Scientist: The target is a DUF664 domain-containing protein from Streptomycetaceae.

Target sequence: MTEFEDSWLVDAIWRATDLTRAYLSQNRIQVETCLAGLGTGRLERVLAWLVLEHDELFERLGEPSMAVRDLDVVAALSPVENEFATAVAVRRVAAQETGLTAALGDLALPDQVHAVTVCTVVMALEALGRVRALEEVDAKAVEYERMGHPRPYPVI

Starting nanobody, numbered sequentially along its chain: EVQLVESGGGVVQPGRSLRLSCAASGFRLRSSIMHWVRQAPGKGLEWIGNIWGNGLTDYNPSLKSLVTISRDDSTNTLYLQMNSLRAEDTAIYYCARQGRRNIGKGIEEFEYWGKGTLVTVSS

Folding the sequences together gives this model.
């Protein structure tokens, strides 16, 4: 057992993982509830982790252009209050009208979280397909539990 | 290749301040979550705090008033400022990078560690 644990880090990583999985599995209820009750400080850390995950995948795939294949379908999974802003931002990125950072800068924090997640999910669907993308996310969750870092919140 | 090199340790008198440096190469600090950790003689590892890619910091509550983590992205250098040093702050201080590879490794073990720099607080 480690003598130290950053509970903010563990929470952020799990929220990011669960949100990504919810989008990949097309689970609108989980997309809507995954971040419920989080204050600004926790949402900021979820966003920071999601950006790191996005950039890692983007680099690993050779900095791909974002394909439009499932863009509107994935963006439509966003909560009703976030859906419009998220879809507009993601379409601007996909059309190469702006970079991701600039597109996020115009958004409220919850919209930023959803927009970056949609970009990652669209990229993962195109590169890996849904089955392989879900397997990778599920493998992360199993590994976190194996390492002794179970979700720090209830799954409902 | 990822490398982390701590510096700035040495012998200091109680009550003084000290700034440690961690020079990073092979990656950009703003693309990672970086941590400071220390190990006093005969003790386990003690987490000091971290800095996120967007500049947010979190600290060990017992040390929060005594330390500040910052970084300079232009030199790719991480800093730990320590104030009002005490004998119990004698330790080897390490910088470490949070694991984030896509195979599910990450939050339990830091992926890369520096060699450490020794701080001895002594009259």
């Amino acid at each position: 057992m480690t003598e130290f644990e950053d509970s903010w880090l563990v929470d952020a990583i799990w929220r990011a993982t669960d949100l990504t999985r919810a989008y990949l599995s097309q689970n609108r209820i989980q997309v809507e509830t995954c971040l419920a009750g989080l204050g600004t400080g926790r949402l900021e850390r979820v966003l920071a982790w999601l950006v790191l995950e996005h950039d890692e995948l983007f680099e690993r795939l050779g900095e791909p252009s974002m394909a439009v294949r499932d863009l509107d379908v994935v963006a439509a999974l966003s909560p009703v209050e976030n859906e419009f802003a998220t879809a507009v931002a993601v379409r601007r990125v996909a059309a190469q009208e702006t970079g991701l950072t600039a597109a996020l800068g115009d958004l409220a924090l919850p919209d930023q979280v959803h927009a970056v997640t949609v970009c990652t999910v669209v990229m993962a669907l195109e590169a890996l397909g849904r089955v392989r993308a879900l397997e990778e996310v599920d493998a992360k969750a199993v590994e976190y539990e194996r390492m002794g870092h179970p979700r720090p919140y209830p799954v409902i | 290749e990822v490398q982390l090199v701590e510096s700035g340790g040495g012998v200091v008198q109680p009550g003084r301040s000290l700034r440690l440096s961690c020079a990073a190469s092979g990656f950009r600090l703003r693309s990672s979550i970086m941590h400071w950790v220390r190990q006093a003689p005969g003790k386990g590892l003690e987490w000091i705090g971290n800095i996120w890619g967007n500049g947010l910091t979190d600290y060990n509550p017992s040390l929060k008033s005594l330390v500040t983590i910052s970084r300079d992205d232009s030199t790719n250098t991480l800093y730990l400022q320590m104030n009002s040093l005490r004998a119990e702050d004698t330790a080897i201080y390490y910088c470490a990078r949070q694991g984030r590879r896509n195979i599910g490794k990450g939050i339990e073990e830091f992926e890369y560690w520096g060699k450490g720099t020794l701080v001895t607080v002594s009259s």

Colleague: All structures and binding effects here are computed predictions, not experimental measurements.

Scientist: In the first round, binder Arg100 only grazes target Trp49, Leu52, Glu53 and Glu56, while binder Lys105 rests against target Met147. If we make Arg100→Ile + Lys105→Arg, do we lose affinity?

Colleague: No, we are predicted to gain it, and this becomes the best design so far. Ile100 settles against target Trp49 and Leu52, and Arg105 makes a backbone hydrogen bond to target His149. Isoleucine plausibly suits that hydrophobic patch, though either mutation could be responsible.

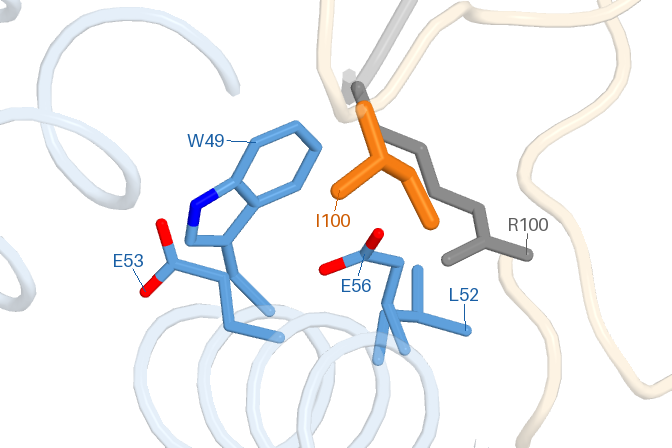
Arg100→Ile near target Trp49, Leu52, Glu53 and Glu56, with the old side chain gray, the new one orange and target residues blue. Throughout, dashed lines are the polar contacts of just the one model drawn; a bond that most other predictions lack is treated as absent in the text.

Scientist: In that design, binder Gln98 contacts target Trp49, and binder Arg101 forms a salt bridge with target Glu56, close to target Arg60. Gain, loss or no change from Gln98→Met + Arg101→Tyr?

Colleague: A predicted loss. Met98 meets target Leu9, Tyr101 merely brushes target Met147, and binder His35 gains target Phe4, but binder Ile100 leaves target Leu52. Giving up the salt bridge may contribute.

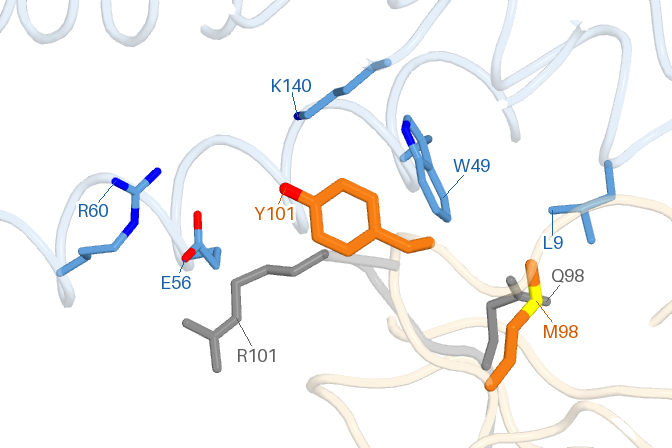
Gln98→Met + Arg101→Tyr with target Leu9, Trp49, Glu56 and Arg60.

Scientist: Binder Arg28, in CDR1, has no lasting contact with the target. Would Arg28→Lys make the binder better?

Colleague: Probably not; it looks far worse, with no reliable binding pose predicted. The charge is preserved, and the contacts don't explain the result.

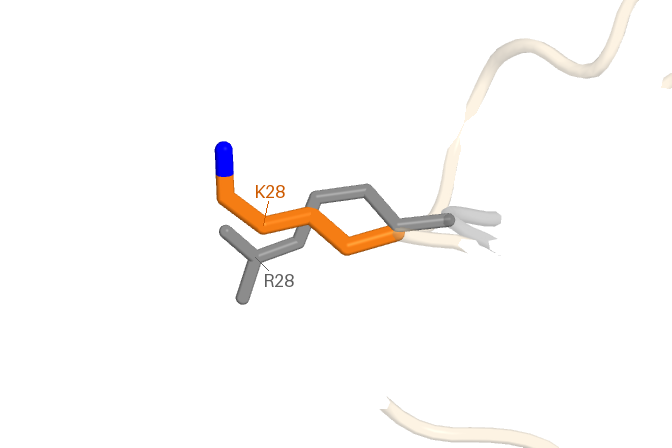
Arg28→Lys, with no target residue near enough to draw.

Scientist: Binder Asp58, in CDR2, touches target Trp8, salt-bridges target Arg45 and sits near the similarly charged target Asp6. If we make Asp58→Asn, do we lose affinity?

Colleague: Yes, predicted affinity falls sharply, and the binder's placement becomes uncertain. The salt bridge likely matters more than any repulsion from target Asp6.

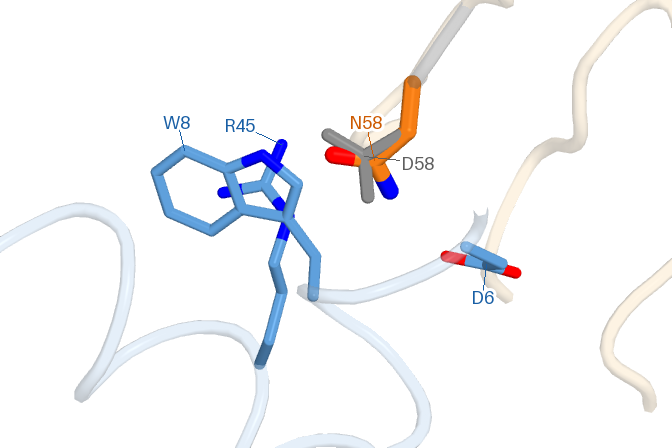
Asp58→Asn laid onto the earlier pose, with target Asp6, Trp8 and Arg45.

Scientist: Binder Trp52, in CDR2, lies against target Leu9, Arg45 and Ala48, and binder Glu108, in CDR3, skims target Met1. Gain, loss or no change from Trp52→Tyr + Glu108→Met?

Colleague: A large predicted loss, leaving no trustworthy pose. The changed ring, the lost charge or both could be the cause.

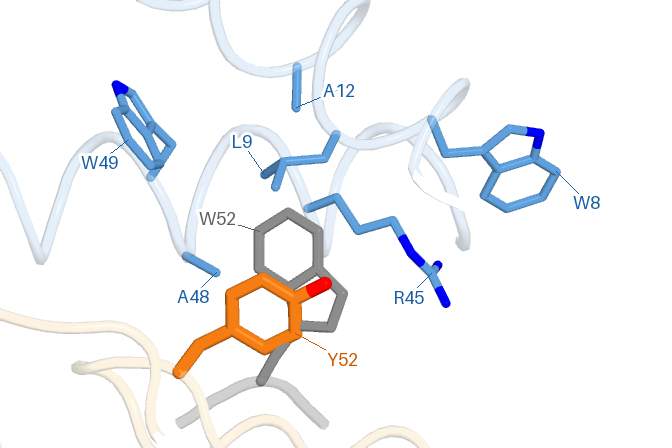
Trp52→Tyr among target Trp8, Leu9, Arg45 and Ala48.

Scientist: Binder Asn54, also in CDR2, lightly touches target Glu44 and Ala48. Would Asn54→Ala make the binder better?

Colleague: Probably not; it looks far worse, and no clear binding mode is predicted. Such light contacts don't account for that, but asparagine may help shape the loop's turn.

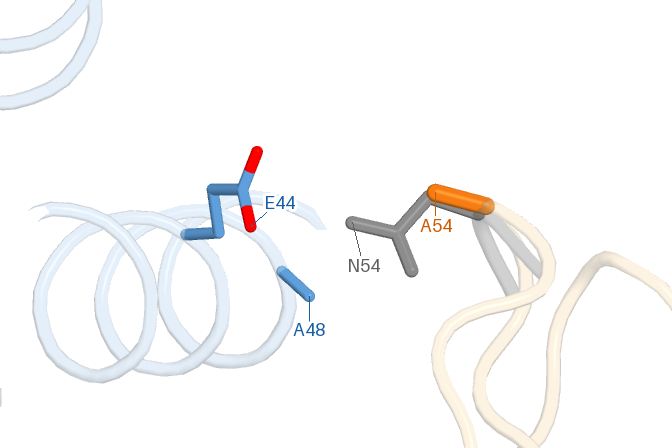
Asn54→Ala laid onto the earlier pose, beside target Glu44 and Ala48.

Scientist: Binder Gly106, in CDR3, just reaches target His149. If we make Gly106→Val, do we lose affinity?

Colleague: No, predicted affinity is about the same. Val106 contacts target Met1, binder His35 and Pro61 pick up target Phe4 and Glu5 respectively, and binder Asn54 hydrogen-bonds to the backbone of target Glu44. The extra contacts bring no clear benefit, so glycine stays.

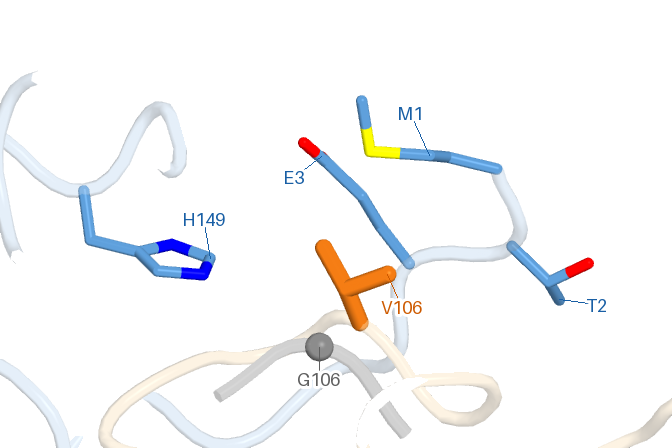
Gly106→Val with target Met1, Thr2, Glu3 and His149.

Scientist: Binder His35, in CDR1, grazes target Asp6 and Leu9, while binder Phe110, in CDR3, has no consistent partner. Gain, loss or no change from His35→Tyr + Phe110→Gln?

Colleague: A large loss in the prediction, with no dependable pose. Tyrosine might crowd the interface, or glutamine might weaken the binder's own packing; this round can't separate them.

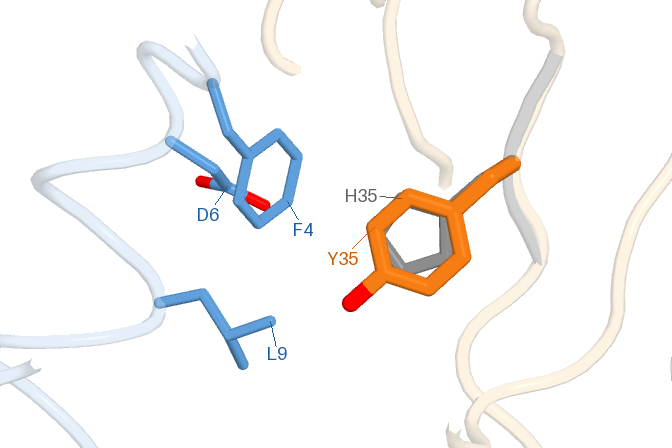
His35→Tyr laid onto the earlier pose, near target Phe4, Asp6 and Leu9.

Scientist: Back to binder Asn54, at the edge of target Glu44 and Ala48. Would Asn54→Val make the binder better?

Colleague: Probably not; it looks far worse, and the modelled complex is uncertain. A larger hydrophobic group fails as alanine does, suggesting a need for asparagine's polar amide or backbone preferences.

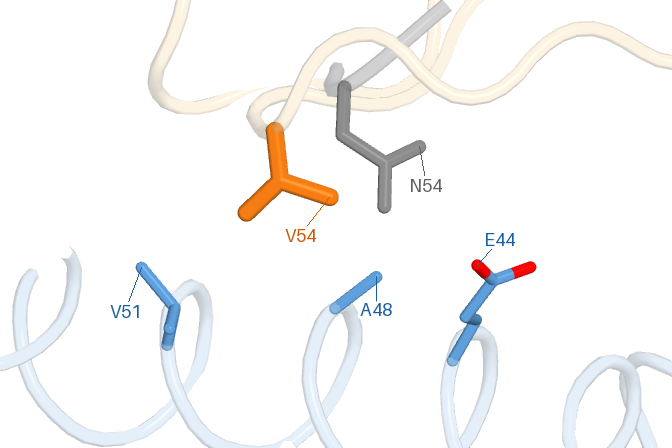
Asn54→Val beside target Glu44, Ala48 and Val51.

Scientist: Binder Glu108 has only that faint contact with target Met1. If we make Glu108→Asp alone, do we lose affinity?

Colleague: Yes, computed affinity falls steeply, and no convincing pose emerges. The side chain keeps its charge and is just one carbon shorter, and the contacts offer no explanation.

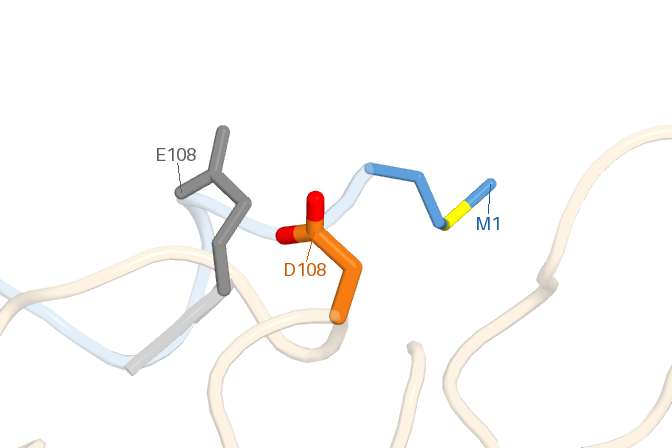
Glu108→Asp near target Met1.

Scientist: Binder Ile33, in CDR1, nestles against target Trp49 and Leu52. Gain, loss or no change from Ile33→Pro?

Colleague: A large predicted loss, without a reliable placement. Proline probably covers that hydrophobic patch less well, and it may distort the backbone by removing a hydrogen-bond donor.

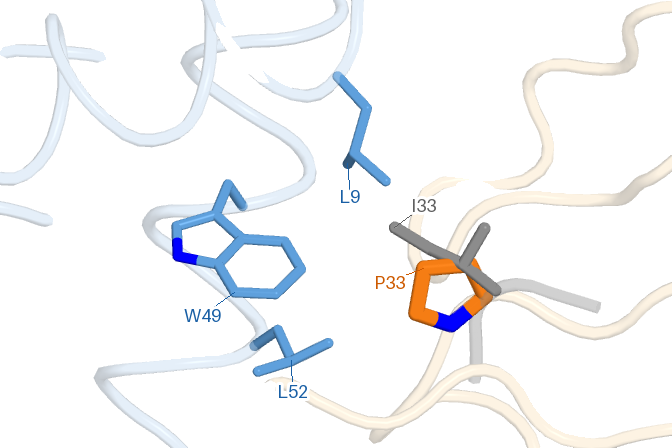
Ile33→Pro with target Leu9, Trp49 and Leu52.

Scientist: Binder His35 still skims target Asp6 and Leu9, and binder Glu109, in CDR3, brushes target Met147. Would His35→Ile + Glu109→Ile make the binder better?

Colleague: Probably not; it looks worse in the prediction. Ile35 grazes target Leu9 and Ile109 lies against target Tyr144 and Met147, but the pose shifts. Target Asp6 loses its hydrogen bond from binder Asn50 and no longer sits close to binder Asp58. The rearrangement may cost more than the new packing returns.

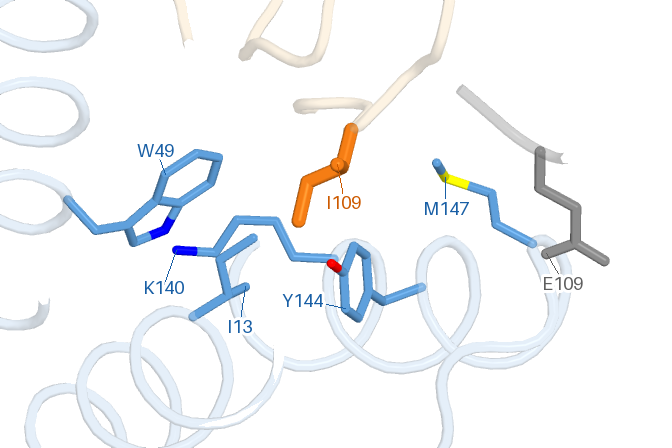
Glu109→Ile, with the old binder laid onto the new pose, near target Trp49, Tyr144 and Met147.

Scientist: Binder Trp52 still covers target Leu9, Arg45 and Ala48. If we make Trp52→Asp, do we lose affinity?

Colleague: Yes, expected affinity falls a long way, and the pose is unresolved. Even with target Arg45 nearby, a small charged group seems a poor replacement for a ring on this largely nonpolar surface.

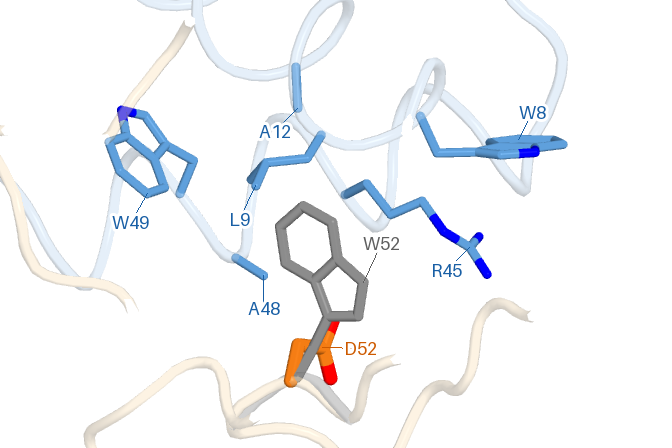
Trp52→Asp laid onto the earlier pose, among target Leu9, Arg45 and Ala48.

Scientist: Aspartate has nearly the shape of binder Asn54, which borders target Glu44 and Ala48. Gain, loss or no change from Asn54→Asp?

Colleague: A large predicted loss, again with no settled pose. Target Glu44 could repel it, but since alanine and valine also fail, the amide itself probably matters.

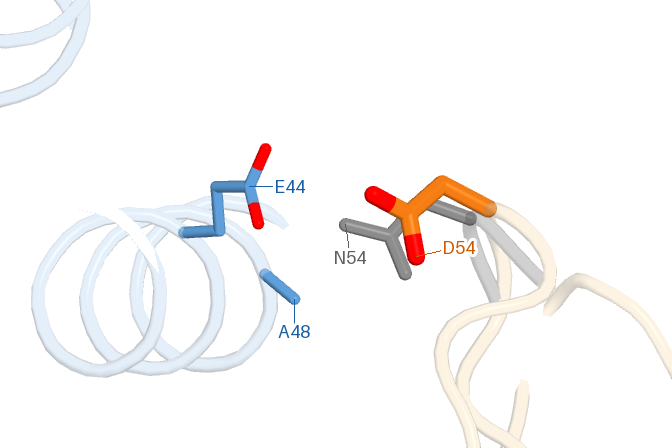
Asn54→Asp laid onto the earlier pose, beside target Glu44 and Ala48.

Scientist: The best design so far still dates from the first round, with binder Trp52 against target Leu9, Arg45 and Ala48. Would Trp52→Phe make the binder better?

Colleague: Probably, yes; predicted binding improves, and we carry it forward. Phe52 contacts target Trp8, Leu9, Ala48 and Leu52 in a shifted pose. Binder Arg28 gains salt bridges to target Glu59 and Glu63, and binder His35 meets target Phe4. Binder Trp47 and Asn50 let go of target Asp6, and binder Thr57 loses its backbone hydrogen bond to target Arg45. The smaller nonpolar ring may let the binder seat better.

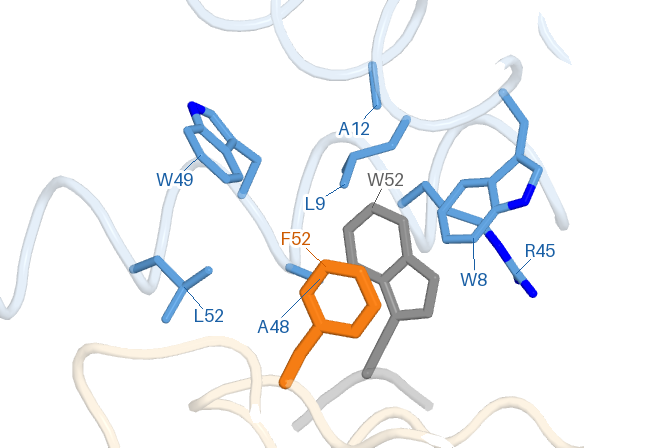
Trp52→Phe among target Trp8, Leu9, Arg45, Ala48 and Leu52.

Scientist: So binder Phe52 now touches target Trp8, Leu9, Ala48 and Leu52. If we make Phe52→Tyr, do we lose affinity?

Colleague: Yes, predicted affinity falls, so phenylalanine stays. Tyr52 keeps only target Ala48, and binder Glu46 loses target Thr2. The added hydroxyl is probably hard to accommodate among these hydrophobic residues.

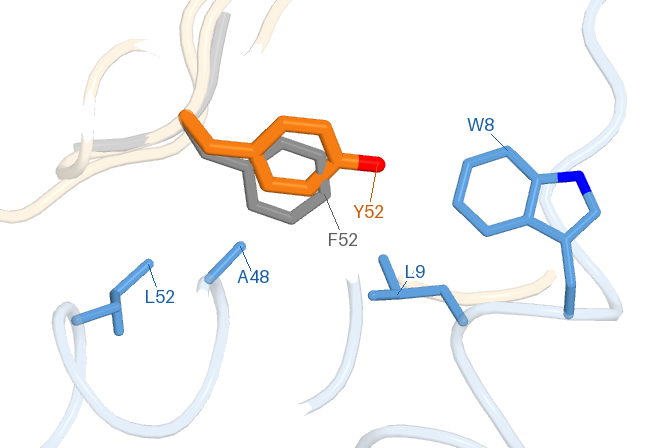
Phe52→Tyr with target Trp8, Leu9, Ala48 and Leu52.

Scientist: Binder Gly104, in CDR3, makes a backbone hydrogen bond to target Asp6. Gain, loss or no change from Gly104→Pro?

Colleague: A large predicted gain, and we keep it. Pro104 only brushes target His149, but binder Ile100 gains packing against target Leu52, Glu53 and Glu56. The hydrogen bonds from binder Gly104 and Gln98 to target Asp6 disappear, and binder Ile103 leaves target Leu9. Proline may stiffen the loop in a shape that fits the target helix.

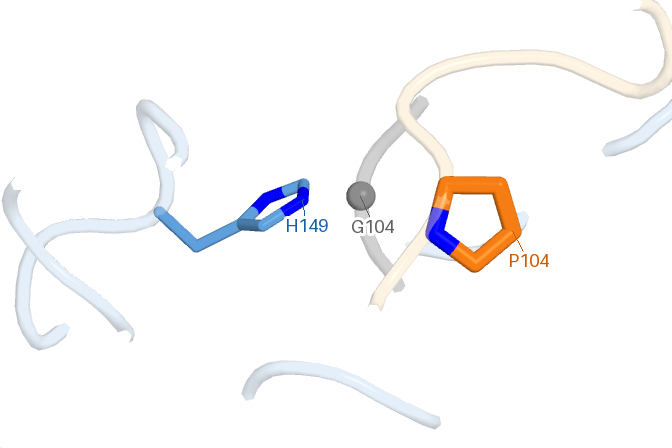
Gly104→Pro, with the old binder laid onto the new pose, near target His149.

Scientist: Which design is best overall?

Colleague: The one carrying Trp52→Phe + Arg100→Ile + Gly104→Pro + Lys105→Arg. It is predicted to bind far better than the start, with a confidently modelled interface.

Its sequence: EVQLVESGGGVVQPGRSLRLSCAASGFRLRSSIMHWVRQAPGKGLEWIGNIFGNGLTDYNPSLKSLVTISRDDSTNTLYLQMNSLRAEDTAIYYCARQGIRNIPRGIEEFEYWGKGTLVTVSS

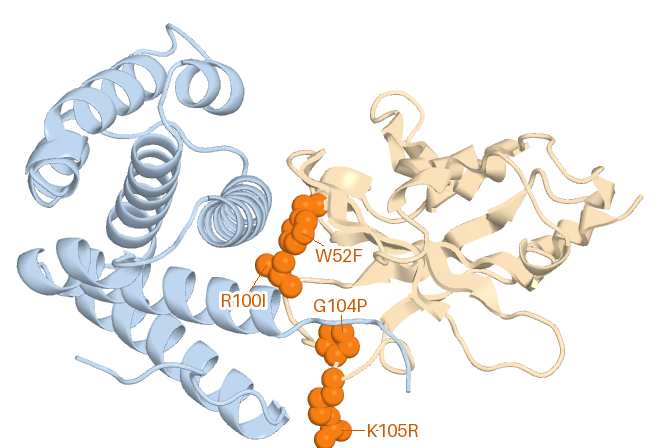
The whole final complex, with the target pale blue, the binder pale orange and the side chains that differ from the start as orange spheres.

Scientist: What does this target want from a binder?

Colleague: The predictions favor nonpolar side chains against its helices: binder Ile33 and Ile100 on target Trp49 and Leu52, binder Phe52 on target Leu9 and Ala48, and binder Ile103 among target Ile13, Trp49, Tyr144 and Met147. Binder His35, Trp47, Ile107 and Phe110 gather around the target's loop residue Phe4. Salt bridges flank this packing, from binder Arg28, Asp58 and Arg101 to target Glu59, Arg45 and Glu56 respectively.

Within the binder, they favor proline at 104 but not at 33, and retaining Arg28, Asn54 and Glu108, where even close substitutes fare badly. They argue against neutralizing Asp58, and against putting a hydroxyl or a negative charge at position 52, where a plain phenyl ring does best.